Target, a DUF4268 domain-containing protein from Bacillota (possibly a single domain of it): MFFRKKADEEMLKFFWAWFEQNEEWIIATSKTDRMAVVNAVDEKLSPAFACYHVEIEFQLGYNDGHGEFFFFDLNKRALRKDAEKLASLMPAKLQQNWTFIIEH

Starting binder, a nanobody: QVQLAESGGGLVQAGGSLRLSCAASGRTSDFYRMGWFRQAPGKERDFVAGIRVINGTTYYADSVKGRFTITRDNYKNTLYLQMDSLKPEDTAVYYCKGSVDSGGDIFQAMVWGQGTLVTVSS

A model of the two together, with the target as the first chain:
């Protein structure tokens, strides 16, 4: 019996903790160097998905005091399940100012 | 704006090699990721290989690992895919993809080329 490939849950939790800890930097830097924000998010999130051996795809936005985080499941069922796990681990405080959206 | 154009596709026999090129034009200094995807008739577009611009880290789909090599020439703003030991199942339209600063509400935009056909005969 094979275990299904799945994202590393502890790394998903670490990602959200990092995001919450660094939210001020994320918001401020998005105004002057938003690719630095994209690269930082990629660096912290991608290791959790290393078992897939593919690049994860996401997009970010921050407009009028509200953030959007789009995660693309790439039409892969296992990746969508892990994206749903990532969403479920999002801190409630972050949800006040950030919307997490799973896209195909 | 940024445009991507693939070239180097064609017909090759199994076991052969091809090198695909993807020329970037326009605002090319803003790429943070580039990659190759492929789509066989009647199938979904699949990831093949990718590279992170900031540090050169490469990623490969399991089906091509060890046979394909992605590289980027920063001076010419050109992405390459060296495809060795080609198999009939590698037959597909190959697409170049780049991720750039959109300048808009969403930070990133994805840019796709028009594709180049690779046919591997048995």
């Amino acid at each position: 019996m094979f275990f299904r490939k799945k994202a590393d849950e502890e790394m998903l939790k670490f990602f959200w903790a990092w995001f919450e800890q660094n939210e001020e930097w994320i918001i401020a830097t998005s105004k002057t160097d938003r690719m630095a924000v994209v690269n930082a998010v990629d660096e912290k999130l991608s290791p959790a998905f290393a078992c897939y051996h593919v690049e994860i795809e996401f997009q970010l936005g921050y407009n009028d005091g509200h953030g959007e985080f789009f995660f693309f499941d790439l039409n892969k069922r296992a990746l969508r399940k892990d994206a749903e796990k990532l969403a479920s681990l999002m801190p409630a405080k972050l949800q006040q100012n950030w919307t997490f959206i799973i896209e195909h | 704006q940024v445009q991507l154009a693939e070239s180097g596709g064609g017909l090759v026999q199994a076991g052969g090699s091809l090198r695909l090129s993807c020329a970037a034009s326009g605002r090319t200094s803003d790429f943070y990721r580039m990659g190759w995807f492929r789509q066989a008739p009647g199938k979904e577009r699949d990831f093949v290989a990718g590279i992170r611009v900031i540090n050169g880290t490469t990623y490969y789909a399991d089906s091509v690992k060890g046979r394909f090599t992605i590289t980027r020439d920063n001076y010419k703003n050109t992405l390459y895919l060296q495809m060795d030991s080609l198999k009939p199942e590698d037959t597909a339209v190959y697409y170049c993809k780049g991720s750039v600063d959109s300048g808009g509400d969403i930070f990133q935009a994805m840019v796709w080329g028009q594709g180049t056909l690779v046919t591997v005969s048995s």

The site spans a helix and neighbouring strands of the target. The binder's CDR3 lies between target Arg34 and Val38 on the helix and Gln59 and Leu60 on a strand. Nearby, binder Arg33 and Arg52 form salt bridges with target Asp42, and binder Lys97 forms one with target Glu57. The nanobody framework meets a target loop at His53, Val54 and Glu55.

Numbering is sequential along each chain and follows no antibody scheme. All structures and outcomes here are computed predictions, plausible but untested by experiment.

## Mutant 1: D105N and Q108I

Together, D105N and Q108I rank far below the starting design. Binder Asp105 originally touches target Asn63, while binder Gln108 hydrogen-bonds to the backbone of target Phe58 and Leu60. The mutant cannot be placed reliably on the target. An isoleucine side chain cannot form hydrogen bonds, which is a plausible cause, although neither replacement is tested alone.

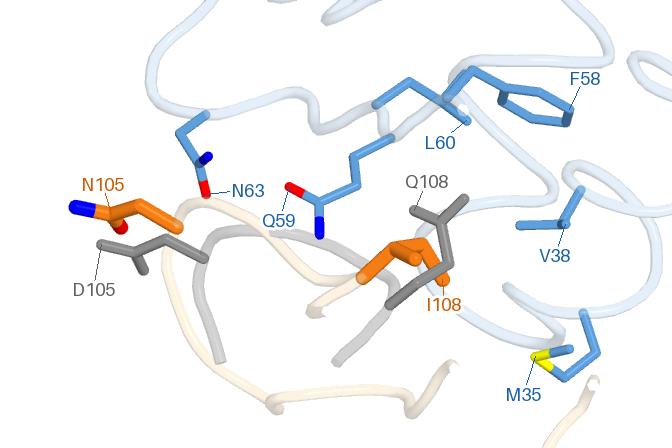
Q108I and D105N near target Phe58, Leu60 and Asn63, with old side chains in gray, new ones in orange and target residues in blue. Dashes in these pictures mark polar contacts in a single prediction; the text counts only contacts that most of the models share.

## Mutant 2: M110G

M110G is predicted to be strongly deleterious relative to the start. Binder Met110 rests against target Glu57, and with glycine the pose becomes uncertain. Removing the side chain may both cost packing and loosen CDR3.

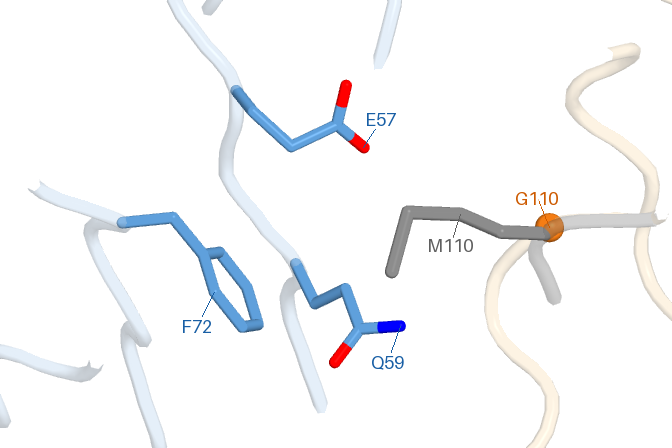
M110G, overlaid on the earlier pose, beside target Glu57, Gln59 and Phe72.

## Mutant 3: I54Y

With I54Y, predicted binding is improved over the start. Ile54, in the binder's CDR2, only grazes target Asn39. Tyrosine lies against both Asn39 and Asp42 of the target helix and hydrogen-bonds to Asp42, so its longer reach and polar tip seem to suit this surface. Binder Arg33 also gains a salt bridge to target Glu57. I54Y is carried forward.

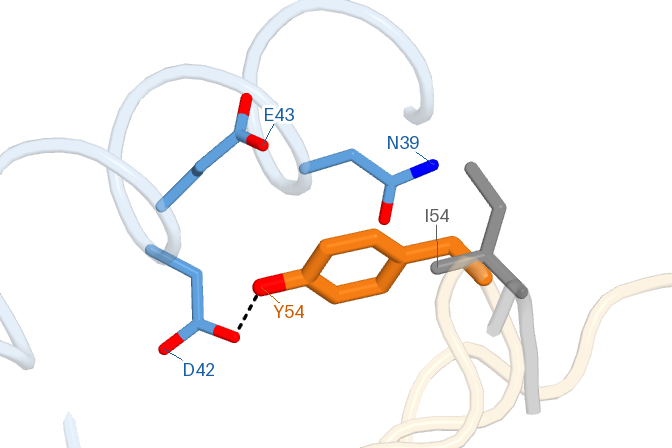
I54Y beside target Asn39, Asp42 and Glu43.

## Mutant 4: D30S and Q108R

The pair D30S and Q108R is far inferior by the score to the I54Y design. Binder Asp30 only brushes target Met35, whereas binder Gln108 sits against target Val38 and Gln59 and bonds to the strand backbone. No dependable pose emerges for the mutant. Arginine may be too long for the glutamine's niche, though a contribution from D30S cannot be excluded.

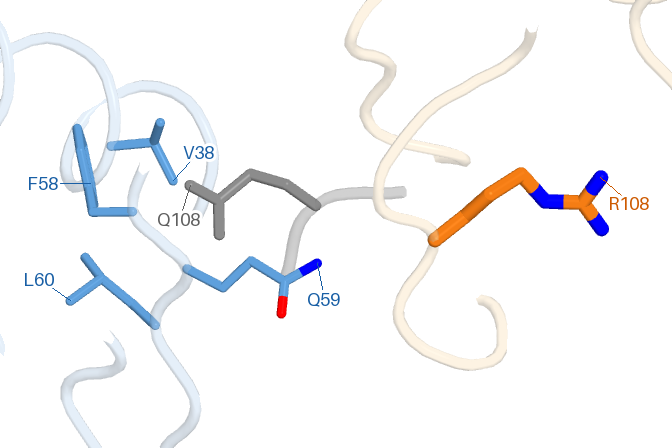
Q108R, overlaid on the earlier pose, among target Val38, Phe58, Gln59 and Leu60.

## Mutant 5: R33L

The predicted effect of R33L is strongly negative. In the best design so far, Arg33 of CDR1 forms salt bridges with target Asp42, Glu55 and Glu57 and hydrogen-bonds to the backbone of target Ile56. Leucine leaves the binder without a clear placement, perhaps because it gives up these bonds and puts a hydrophobic group among acids.

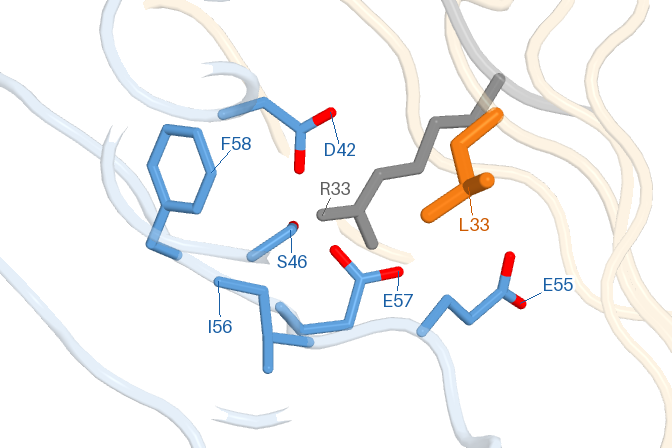
R33L facing target Asp42, Glu55, Ile56 and Glu57.

## Mutant 6: F107V

F107V ranks much lower than the best design so far. Binder Phe107 fits between target Ser30, Arg34 and Val38 on the helix and Leu60, Gly61 and Tyr62 on the strand, and its backbone pairs with that of Leu60. With valine, the complex is not reliably modelled. The smaller side chain probably cannot span this groove.

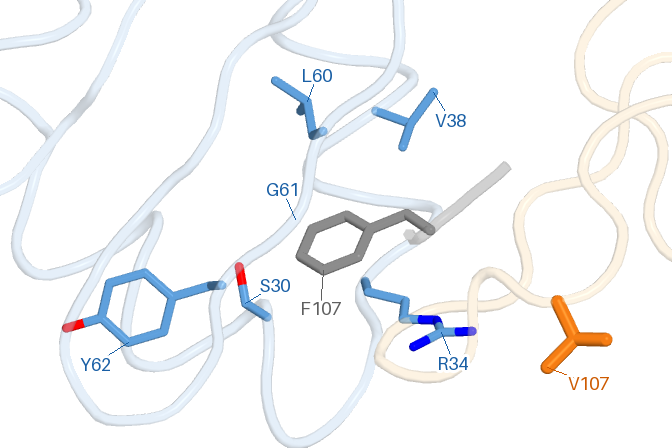
F107V, overlaid on the earlier pose, with target Ser30, Arg34, Val38 and Leu60 to Tyr62.

## Mutant 7: Y59L

Y59L is superior by the score to the I54Y design. Tyr59, in CDR2, makes only marginal contact with target Val54 and Glu55. Leucine settles against both and against target His53, which also gains packing from binder Asp62. A compact, branched side chain appears to fit this loop more closely than the ring does. The best design so far now carries I54Y and Y59L.

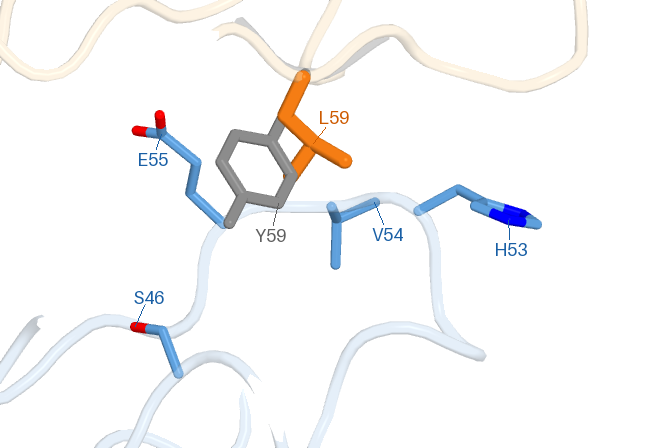
Y59L beside target His53, Val54 and Glu55.

## Mutant 8: R33S and M110F

Combining R33S with M110F is predicted to be beneficial. Binder Ser33 gives up the arginine's salt bridges and only skims target Glu55. Binder Met110, by now in faint contact with target Glu57, becomes a phenylalanine that lies against target Gln59 and Phe72. Elsewhere, binder Asp46 gains a salt bridge to target Lys76, while binder Tyr54, Asp101 and Phe107 each lose some packing.

The new aromatic contact may outweigh the lost charge pairs, and a small polar serine may sit among the acids more easily than leucine does. Neither replacement is isolated, so the credit belongs to the pair. Both are carried forward with I54Y and Y59L.

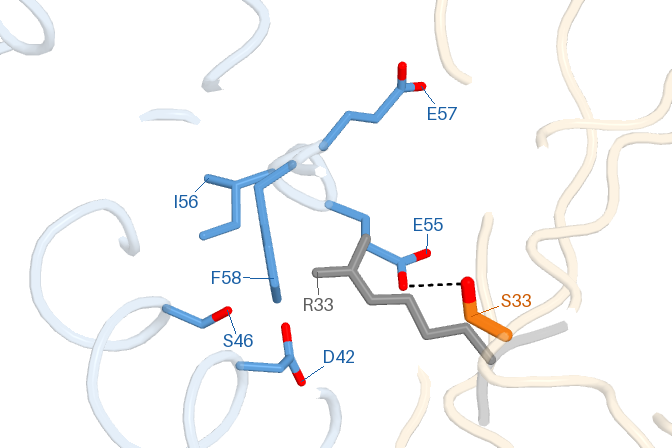
R33S facing target Asp42, Glu55, Ile56 and Glu57.

## Mutant 9: L59P and K97Y

With L59P and K97Y, predicted binding is greatly reduced relative to mutant 8. The replacements remove binder Leu59, which covers the target's His53 to Glu55 loop, and binder Lys97, the salt-bridge partner of target Glu57. The resulting pose is too uncertain to read. Proline may distort the binder's strand and tyrosine lacks the positive charge, so either could be responsible.

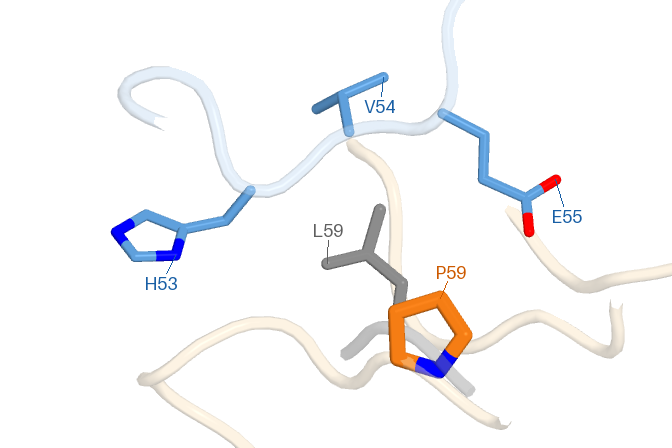
L59P beside target His53, Val54 and Glu55.

## Mutant 10: I106S

I106S is far inferior by the score to the best design so far. Binder Ile106 leans on target Gln59 and Phe70. Serine loses both contacts and shows only a backbone hydrogen bond to target Arg34. A new salt bridge from binder Arg52 to target Glu55 does not make up the difference, suggesting that hydrophobic cover of Phe70 matters.

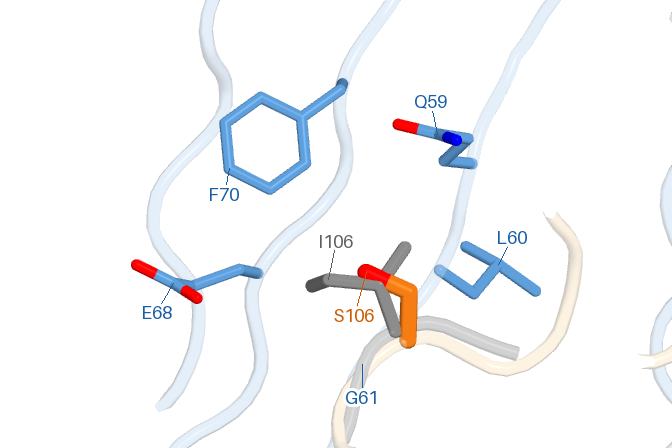
I106S near target Gln59, Glu68 and Phe70.

## Mutant 11: I106L and A109V

I106L with A109V is predicted to be about neutral. Binder Leu106 keeps the contact with target Phe70 and trades packing on target Gln59 for a backbone bond to target Arg34. Binder Val109 just reaches Gln59, where alanine has no consistent contact. Binder Tyr32 gains contacts with the target helix while binder Ser102 and Gln108 lose hydrogen bonding, and these changes may cancel. Mutant 8 remains the best design so far.

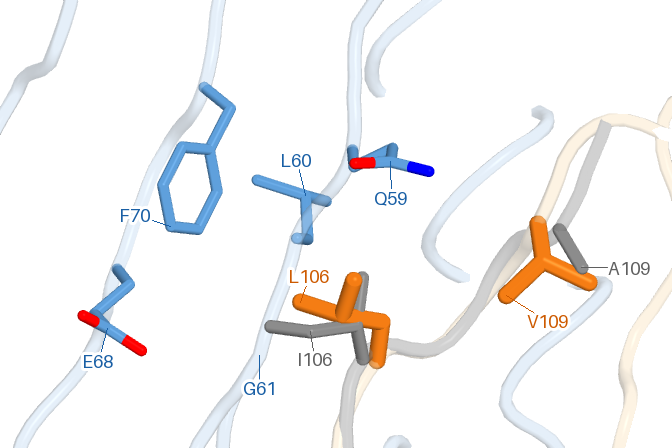
I106L and A109V near target Gln59, Leu60 and Phe70.

## Mutant 12: G104T

G104T ranks lower than mutant 8. The backbone of binder Gly104 hydrogen-bonds to target Arg34, which threonine hardly contacts. Binder Ser102 also loses its bond to Arg34, and the backbone of binder Asp105 switches from target Asn63 to Tyr62. Glycine probably permits a turn that a side chain disturbs.

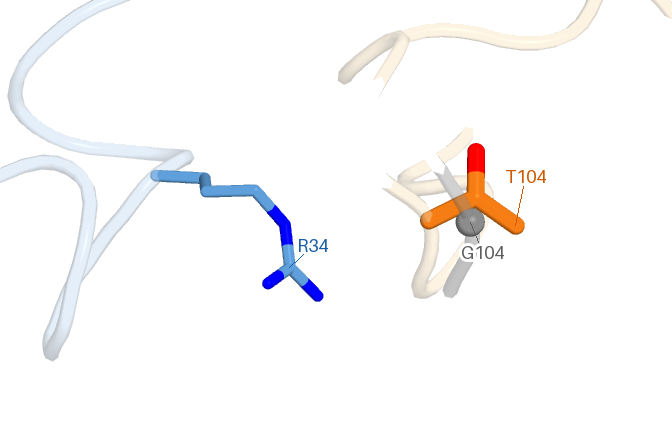
G104T beside target Arg34.

## Mutant 13: G104D

For G104D, the predicted effect is negative. Binder Asp104 keeps the glycine's backbone bond to target Arg34 but forms no salt bridge with it. As with threonine, binder Ser102 loses its bond and binder Asp105 changes partner. The same rearrangement with such different side chains suggests that loop shape matters more here than charge.

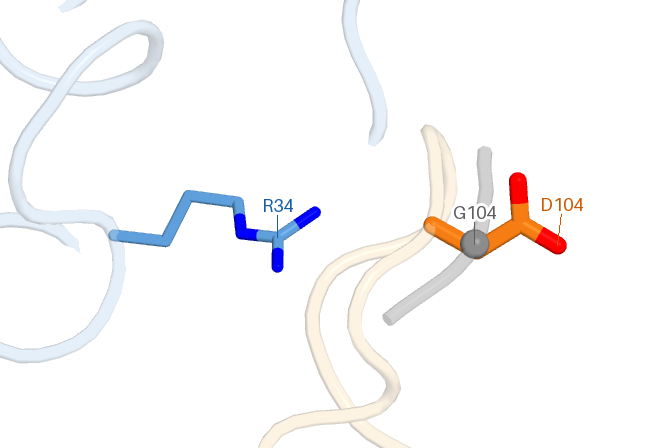
G104D beside target Arg34.

## Mutant 14: D101Q

D101Q is predicted to be highly deleterious. Binder Asp101 forms a salt bridge with target Arg34, whereas the neutral glutamine lies against target Met35, Val38 and Gln59 and bonds to the Leu60 backbone. The pose shifts, and the bridge between binder Asp46 and target Lys76 is lost. The charge pair with Arg34 may help position the binder in a way that the new contacts cannot.

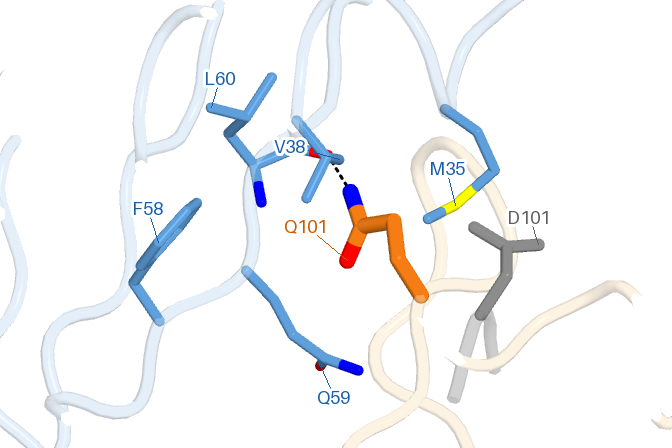
D101Q, with the old binder overlaid on the new pose, near target Met35, Val38, Gln59 and Leu60.

## Mutant 15: K97A and G104N

K97A plus G104N ranks far below the best design so far. Before replacement, binder Lys97 pairs with target Glu57 and binder Gly104 bonds to target Arg34; afterwards there is no trustworthy pose. Losing the charge may compound the cost of replacing the glycine, but the two effects are not separated.

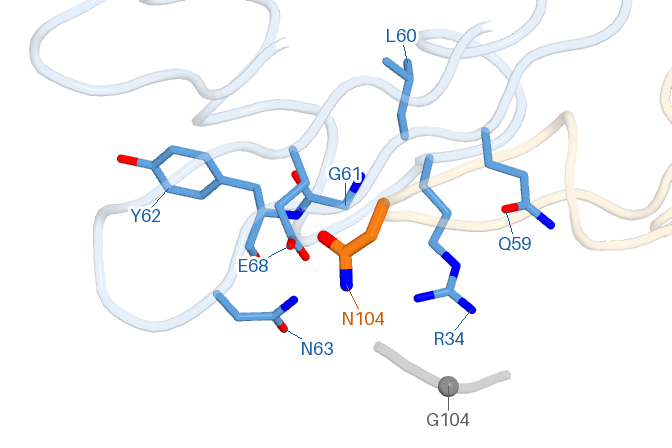
G104N, overlaid on the earlier pose, near target Arg34, Tyr62 and Asn63.

## Mutant 16: S33N

S33N is inferior by the score to mutant 8. At binder position 33, serine and asparagine both make only light contact with target Glu55. Binder Ser102 loses its hydrogen bond to target Arg34, but the local contacts do not explain the result.

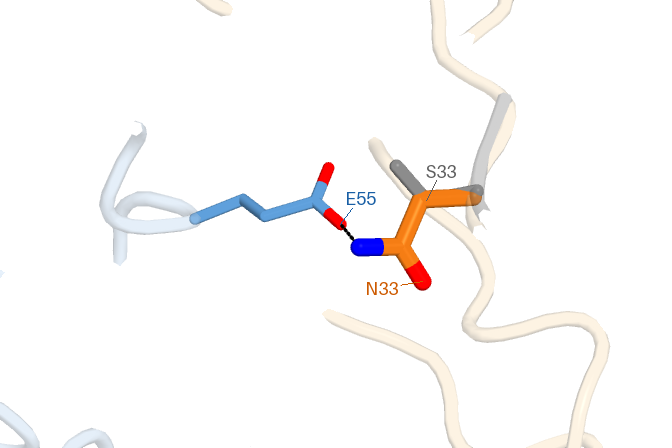
S33N beside target Glu55.

## Mutant 17: G50D and I51V

With G50D and I51V, predicted binding is sharply reduced. Gly50 and Ile51 of CDR2 lie just within reach of target Glu55, and the mutant has no well-defined pose. An aspartate here could crowd or repel that glutamate, although its effect cannot be told apart from that of the more conservative I51V.

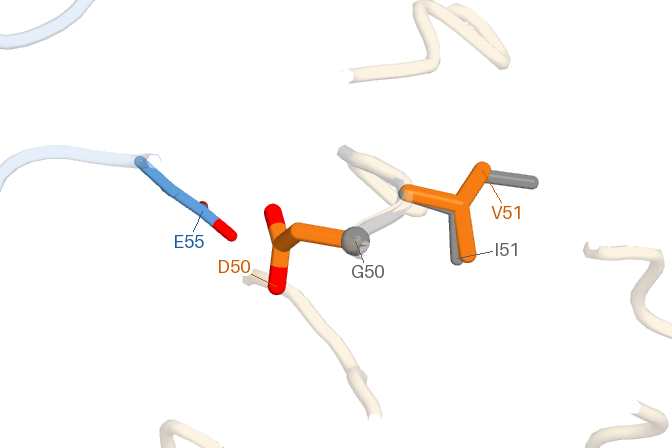
G50D and I51V, overlaid on the earlier pose, beside target Glu55.

## Mutant 18: R52N and F107L

The joint predicted effect of R52N and F107L is strongly negative. Binder Arg52 forms a salt bridge with target Asp42 and a hydrogen bond with target Ser46, while binder Phe107 fills the groove between helix and strand. The mutant's placement is unresolved. Asparagine lacks the charge and reach, and leucine the broad ring, so either or both may account for the drop.

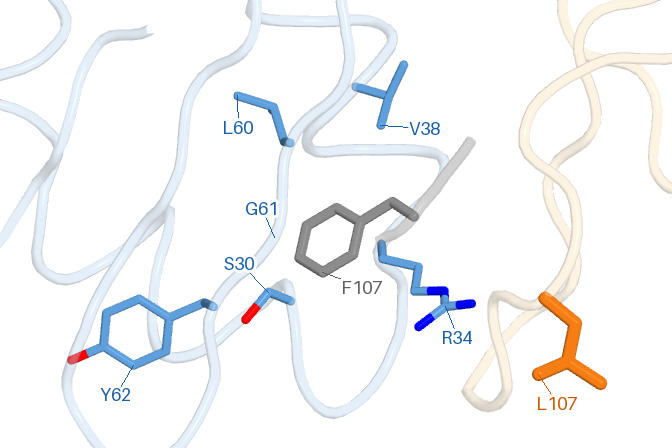
F107L, overlaid on the earlier pose, among target Ser30, Arg34, Val38 and Leu60.

## Mutant 19: I106L

I106L alone leaves predicted binding essentially unchanged from mutant 8. Leucine again keeps target Phe70, loses target Gln59 and bonds through its backbone to target Arg34. Binder Asp101 and Ser102 lose their links to Arg34, perhaps offset by new packing from binder Glu44, Phe107 and Gln108. Set beside I106S, this suggests that hydrophobic bulk matters more here than exact branching. The replacement is not kept.

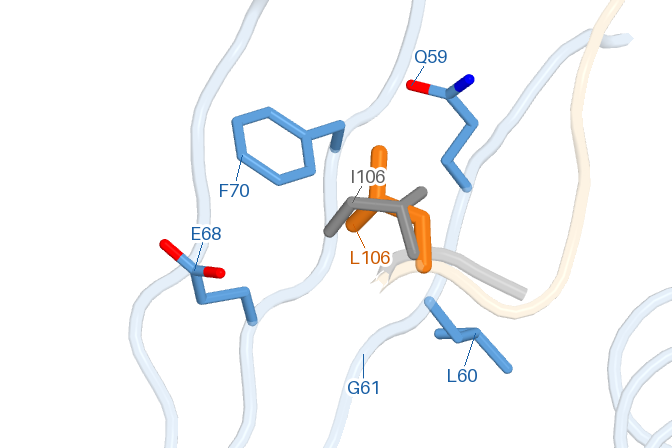
I106L near target Gln59, Glu68 and Phe70.

## The final design

The best design overall is mutant 8, which carries R33S, I54Y, Y59L and M110F. It ranks far above the start, and its interface is predicted with confidence.

Final sequence: QVQLAESGGGLVQAGGSLRLSCAASGRTSDFYSMGWFRQAPGKERDFVAGIRVYNGTTLYADSVKGRFTITRDNYKNTLYLQMDSLKPEDTAVYYCKGSVDSGGDIFQAFVWGQGTLVTVSS

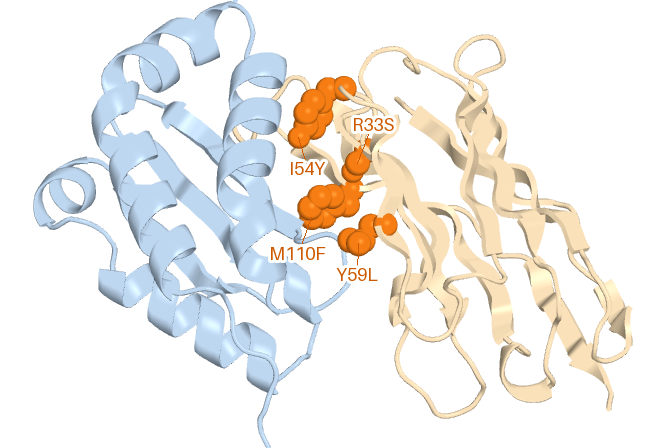
The final complex, with the target in pale blue, the binder in pale orange and side chains that differ from the start as orange spheres.

## What the target wants from a binder

The predictions favor an interface built around CDR3. They call for an aromatic Phe107 between the target's helix and strand, and for isoleucine or leucine at binder position 106 against target Phe70. Binder Gly104 appears to preserve the loop's shape, and binder Asp101 supplies a negative charge for target Arg34. Paired replacements also support keeping binder Gln108 for hydrogen bonds to the strand backbone, and the positive Lys97 and Arg52 for target Glu57 and Asp42.

Around this core, the predictions favor closer packing where contact is marginal: binder Tyr54 on target Asn39 and Asp42, binder Leu59 on the target's His53 to Glu55 loop, and binder Phe110 on target Gln59 and Phe72, the last in combination with a small, polar Ser33.

They disfavor shrinking binder position 107 to valine or 110 to glycine, putting serine at 106, adding a side chain at 104, neutralizing 101, and placing leucine or asparagine at 33. On the weaker evidence of paired replacements, proline at 59 and an acid at 50 are also best avoided.